Scientist: A tryptophan sits on a strand at this site, among proline-rich loops. The target is a putative bacterial kinase inhibitor protein, or possibly one domain of it: MSWTLSSPAFSENQRIPDRHTCKGVDVSPELHWSAPPSGTVELALIMDDPDAPMGTWTHWTIYGISPDTMSLPENVDRGARVASINAAQGLTSYGTTGYGGPCPPPGLVHRYFFKLFALSEPSGLPPAASIENVWAVVKKLSIAETQLMGTFGR

The starting minibinder is: MSEEDKKELDKLLEKFEKAIKEEMPEEAFEELMKFFKERGFSDNMLKKQMRIYHTKGPEAALEYIKLYR

Co-folded model of the target and the binder:
Amino acid sequence: MSWTLSSPAFSENQRIPDRHTCKGVDVSPELHWSAPPSGTVELALIMDDPDAPMGTWTHWTIYGISPDTMSLPENVDRGARVASINAAQGLTSYGTTGYGGPCPPPGLVHRYFFKLFALSEPSGLPPAASIENVWAVVKKLSIAETQLMGTFGR
Amino acid sequence: MSEEDKKELDKLLEKFEKAIKEEMPEEAFEELMKFFKERGFSDNMLKKQMRIYHTKGPEAALEYIKLYR
Repeated sequence: MSWTLSSPAFSENQRIPDRHTCKGVDVSPELHWSAPPSGTVELALIMDDPDAPMGTWTHWTIYGISPDTMSLPENVDRGARVASINAAQGLTSYGTTGYGGPCPPPGLVHRYFFKLFALSEPSGLPPAASIENVWAVVKKLSIAETQLMGTFGR
Repeated sequence: MSEEDKKELDKLLEKFEKAIKEEMPEEAFEELMKFFKERGFSDNMLKKQMRIYHTKGPEAALEYIKLYR
């Protein structure tokens, strides 16, 4: 199955524009994906940086997305509830809900993975769910995964 | 950061390191956060440093902040 995730803001393995990072206005990038597999009842997205010096840093968790939704706009509101698409956002490693963009210390370029999961059952996750609980549900219910990787360094 | 800012950061880091050894790091850490905030560092940067301090401890925060020197 060829399930794809893309952004008009950057291509796979290319630099994430400053606009979507702490060097700019730090808004979420616009994202688009193809139709998820048959049997999908919910989508969830987790963005993380495995190259962070103190261990993997989770930049975004958003879930409860309808399988009929094929995109996220730029600048998704950071609240635990996203009324415009009837979805919810969980905690990040920053300790807050919603998108917190790349902000690596000076040094090496880091890889940032936007991972989109197709879930076969409703997640049941509340707004502001912990990173651990989001992952536990995603690992249990996921029937497909796609990703987009961008880079950023200071 | 200007050379003056880097010089002040070095002084604050020395103070924080001493305060860690004296087991009273909180005030010196707050001074570092104020230093970065006053110089326009992003909320994400401040949140990251604070999370490291509170979840991994003051020694880890010191080593992380030194990357900004």

How do they meet?

Colleague: All structures and outcomes here are computational predictions, not measurements. The binder's third helix lies against the target's W57, Y94 and C103, and its fourth against P53, M54, P105 and P106.

Scientist: Is K48R, in the third helix, predicted to harm or help the complex?

Colleague: Help, greatly. Arginine keeps lysine's contact with the target's W57 but loses its hydrogen bond to the C103 backbone, while binder N44 gains one to the backbone of target G101. The flat guanidinium group may suit the tryptophan ring, though the contacts hardly explain so large a gain. This becomes the best design so far.

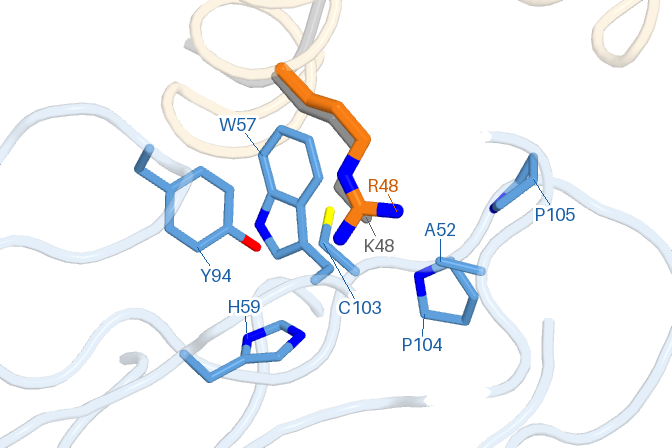
K48R near target W57, Y94 and C103, with the old side chain gray, the new one orange and target residues blue. Dashes in these pictures mark polar contacts in a single prediction; only those that persist from model to model count as bonds in the text.

Scientist: Should I expect M45F, in the same helix, to leave binding intact or change it?

Colleague: Expect a change for the worse. Both side chains only graze the target's C103, and binder N44 loses its bond to G101. The ring apparently adds bulk without useful contact, so methionine stays.

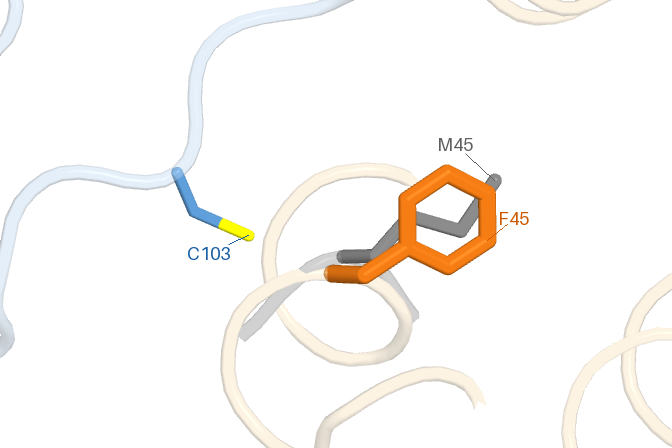
M45F beside target C103.

Scientist: What happens to affinity with N44L?

Colleague: Predicted affinity rises. Asparagine hydrogen-bonds to the target's D26 and G101. Leucine gives that up, but still touches Y94 and C103 and nestles against C22, G100 and G101. Binder M45 also settles against C103, and K47 meets and hydrogen-bonds to target T96. Nonpolar packing seems worth more here than the lost bonds. The best design so far now carries K48R and N44L.

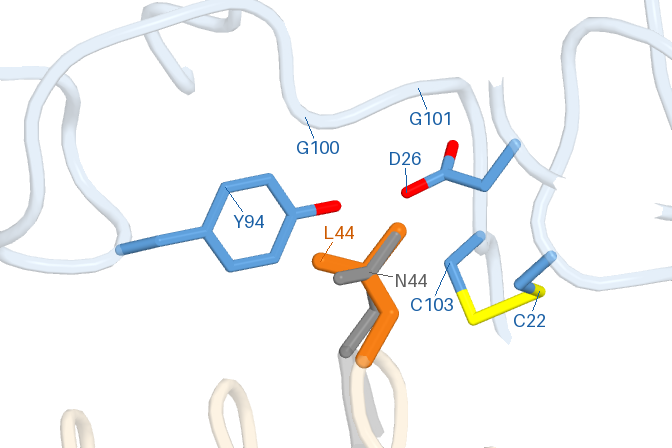
N44L among target C22, D26, Y94, G100, G101 and C103.

Scientist: Is R48P harmful or helpful?

Colleague: Very harmful, in the prediction. In the best design so far, arginine touches the target's W57 and Y94 and hydrogen-bonds to the C103 backbone. Proline touches these residues but cannot donate that bond. Despite new contacts elsewhere, binder L44 loses Y94, G100 and G101, perhaps because proline distorts the helix.

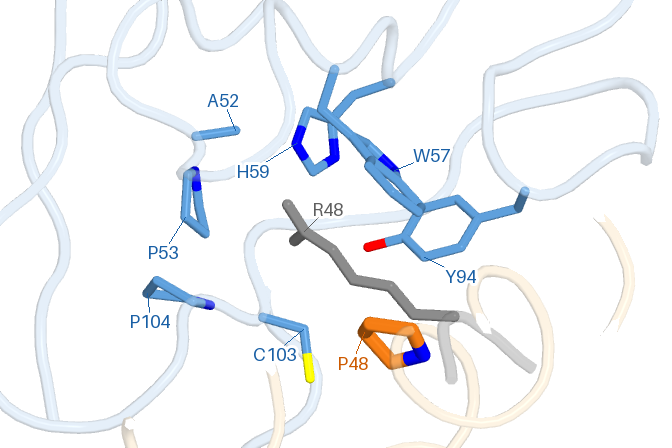
R48P near target W57, Y94 and C103.

Scientist: Should I expect Y68L, in the fourth helix, to change binding?

Colleague: Yes, expect it to be much worse. Tyrosine rests against the target's P105 and P106, and with leucine the complex cannot be reliably placed. Aromatic faces pair well with proline rings, which may be what leucine lacks.

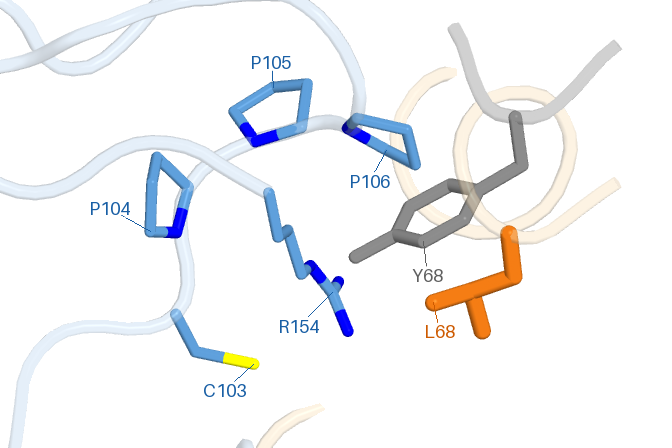
Y68L beside target P105 and P106.

Scientist: What does Y64R, one turn earlier, do to affinity?

Colleague: Predicted affinity falls sharply. Tyrosine covers the target's P53, M54 and P105, whereas arginine yields no trustworthy binding arrangement. A flexible, charged chain is probably a poor match for this nonpolar patch.

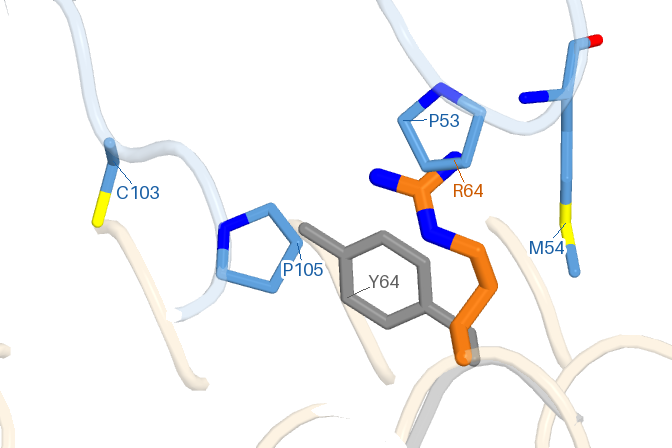
Y64R laid onto the earlier design's pose, near target P53, M54 and P105.

Scientist: Does Y64L harm or help?

Colleague: It is predicted to do considerable harm. Leucine keeps the target's P53 and P105 but misses M54, and binder K47 loses its hold on T96. Being nonpolar seems insufficient without the ring's reach, so tyrosine stays.

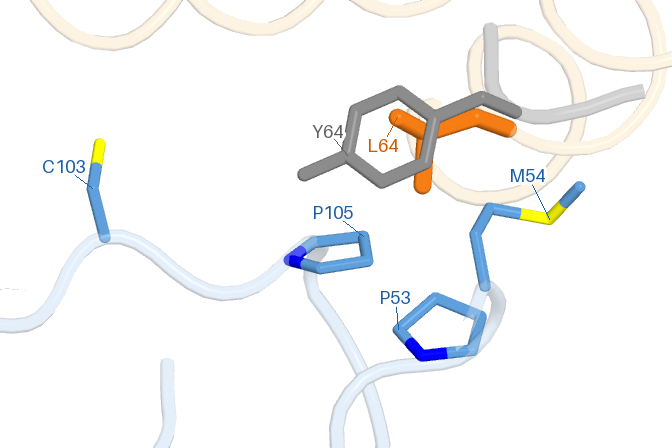
Y64L near target P53, M54 and P105.

Scientist: Should I expect R48L to leave binding intact?

Colleague: No, expect a large change for the worse. Leucine still meets the target's W57 and Y94 but cannot bond to the C103 backbone, and binder A60 loses contact with target M54. Arginine's length and polar tip together may matter, since lysine also fares worse despite making that bond.

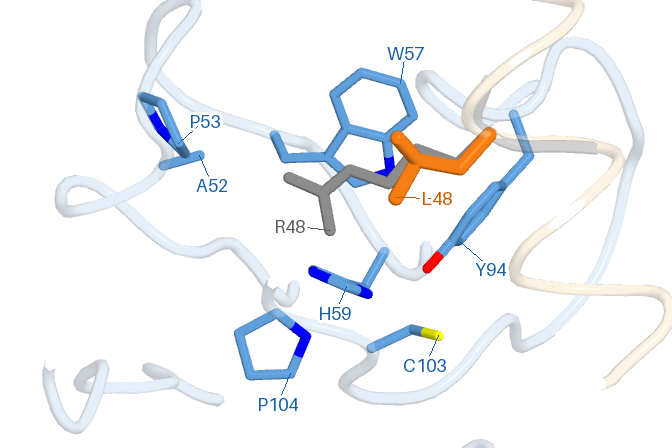
R48L near target W57, Y94 and C103.

Scientist: What happens to affinity with R51K, in the third helix?

Colleague: It drops steeply in the prediction. Arginine lies along the target's W57, Y94 and G95, and lysine leaves the binder's placement uncertain. The charge is unchanged, which suggests that arginine's broad, flat end matters against these rings.

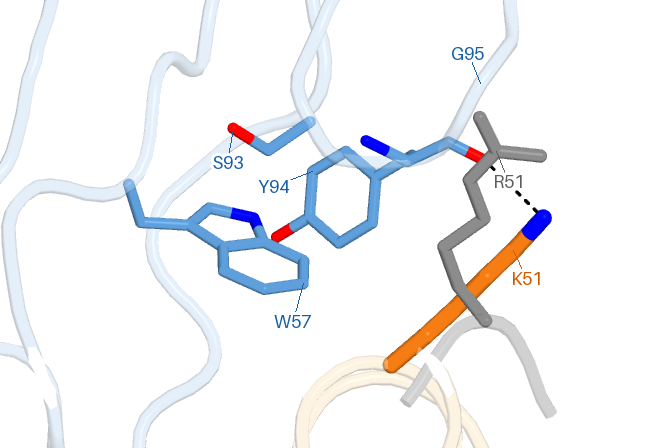
R51K beside target W57, Y94 and G95.

Scientist: Is R51E harmful or helpful?

Colleague: The prediction is strongly harmful, again without a dependable pose. Glutamate is shorter and negative, probably a poor partner for the aromatic faces of the target's W57 and Y94. Charge reversal need not be the whole cause, given the lysine result.

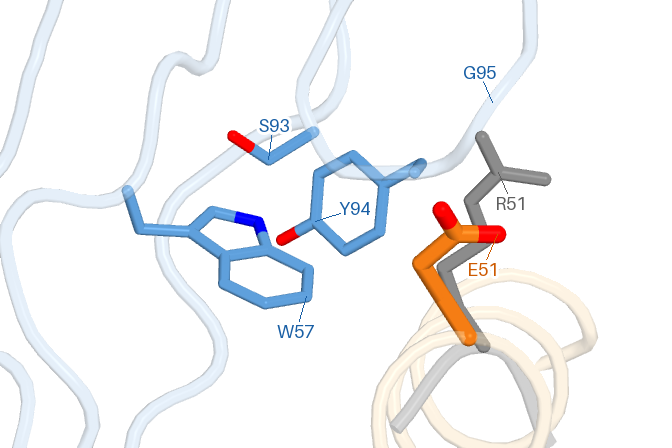
R51E beside target W57, Y94 and G95.

Scientist: Should I expect L67I, in the fourth helix, to alter binding?

Colleague: Yes, greatly for the worse in the model. Leucine sits against the target's P53 and P105, while isoleucine gives no convincing complex. Branching nearer the backbone might spoil the fit or the helix, but there are no reliable new contacts to judge by.

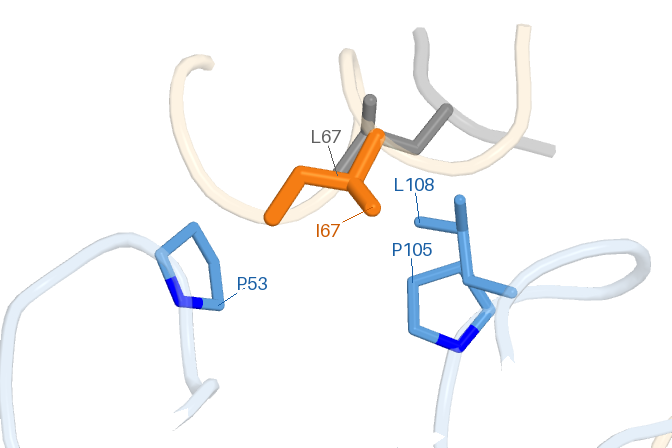
L67I near target P53 and P105.

Scientist: How does affinity respond to Y68F?

Colleague: Computed affinity falls a long way. The ring still touches the target's P105 and P106, yet binder K47 loses T96 and R48 loses its bond to C103. Tyrosine's hydroxyl has no identified partner, so why removing it has these distant effects is unclear.

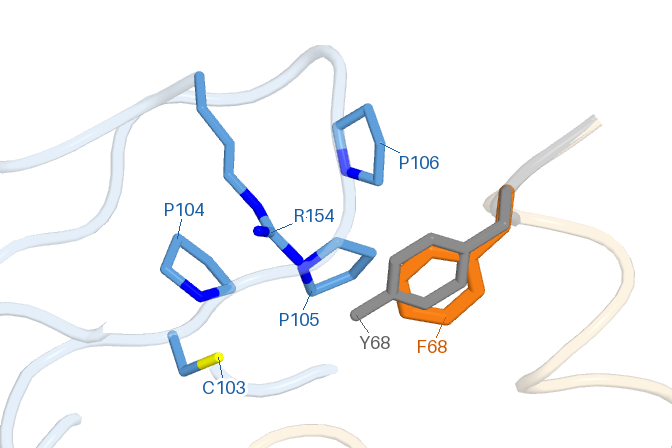
Y68F beside target P105 and P106.

Scientist: Does L44M hurt or help the complex?

Colleague: It hurts badly, as modelled. Of leucine's contacts with the target's C22, Y94, G100, G101 and C103, methionine retains only Y94, and binder A60 loses target M54. An unbranched chain seems to fill this spot less well.

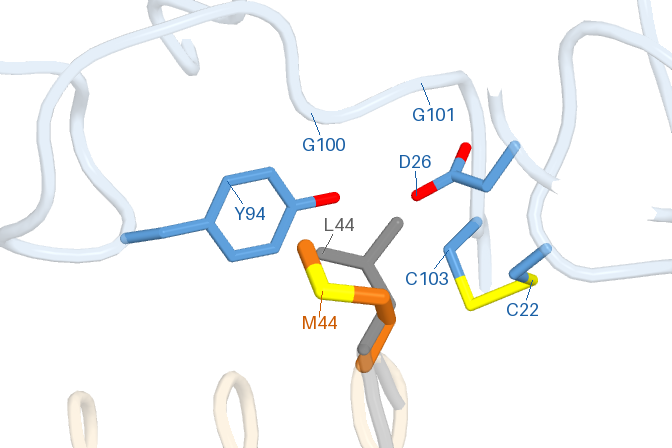
L44M among target C22, Y94, G100, G101 and C103.

Scientist: Should I expect I52K, in the third helix, to preserve binding?

Colleague: No, expect it to weaken greatly. Isoleucine contacts the target's M54 and W57, and with lysine no pose is credible. Placing a charge against those nonpolar side chains is likely costly.

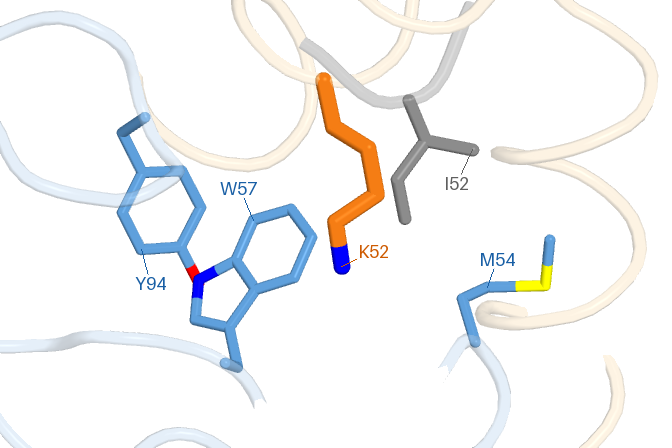
I52K beside target M54 and W57.

Scientist: What happens to affinity with L44F?

Colleague: It is predicted to fall heavily. Leucine fits among the target's C22, Y94 and the G100 to C103 loop, but phenylalanine leaves the docking unresolved. The rigid ring may be too large for that space.

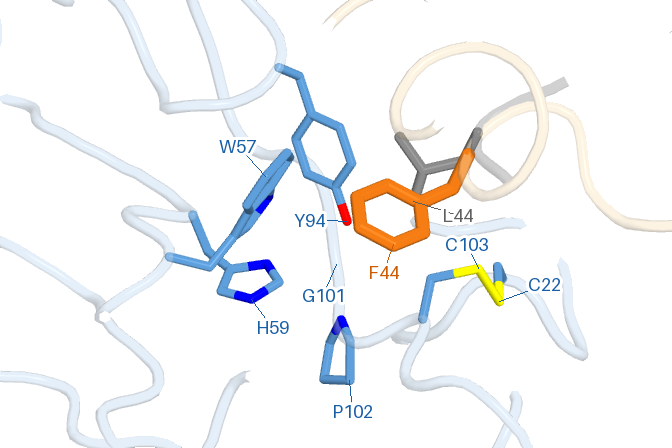
L44F laid onto the earlier design's pose, near target C22, Y94, G101 and C103.

Scientist: Is M45D harmful or helpful?

Colleague: Helpful, by the prediction. Aspartate keeps methionine's contact with the target's C103 and adds a salt bridge to R154, while binder S42 now touches target C22. The charge pairing plausibly outweighs the losses: binder R48 no longer bonds to C103, and K47 stops packing against T96, though their hydrogen bond remains. This substitution is kept.

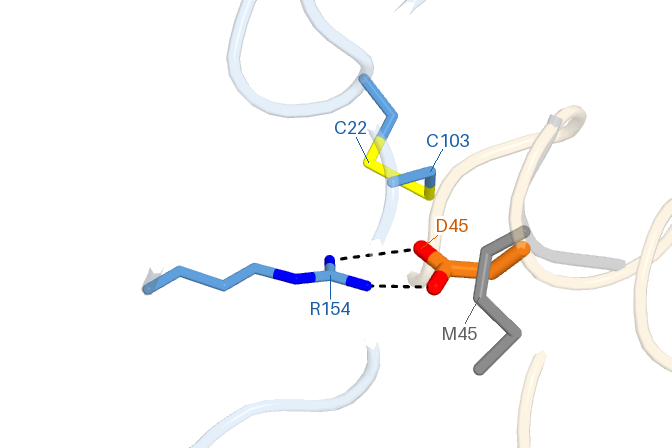
M45D near target C22, C103 and R154.

Scientist: Which design is best overall?

Colleague: The one combining K48R, N44L and M45D, with a confidently modelled interface and far better predicted binding than the start: MSEEDKKELDKLLEKFEKAIKEEMPEEAFEELMKFFKERGFSDLDLKRQMRIYHTKGPEAALEYIKLYR

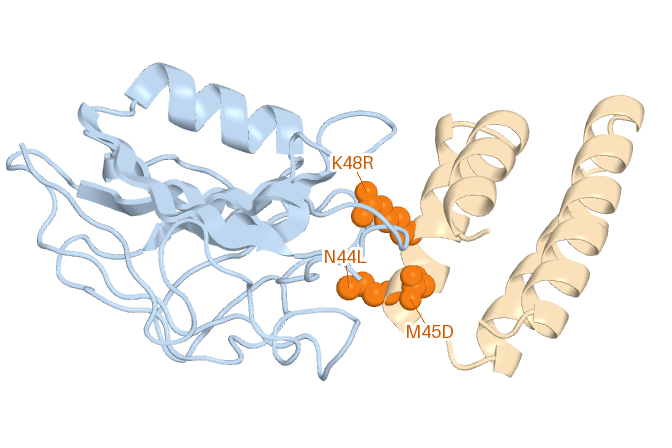
The whole final complex, with the target pale blue, the binder pale orange and side chains that differ from the start as orange spheres.

Scientist: So what does this target want from a binder?

Colleague: On the third helix, the predictions favor arginines at 48 and 51 against the target's W57 and Y94, leucine at 44 among C22, Y94, G101 and C103, and aspartate at 45 facing R154. Isoleucine at 52 covers the target's M54 and W57. On the fourth helix, they favor tyrosines at 64 and 68 and leucine at 67 over the target's prolines.

They disfavor positive charge at 52 or 64, proline or leucine at 48, glutamate at 51, phenylalanine at 44 or 45, and leucine in place of either tyrosine. Similar chemistry is no safeguard, since R51K, L67I, Y68F and L44M are all predicted to bind far worse. Side-chain shape appears to matter as much as charge or hydrophobicity.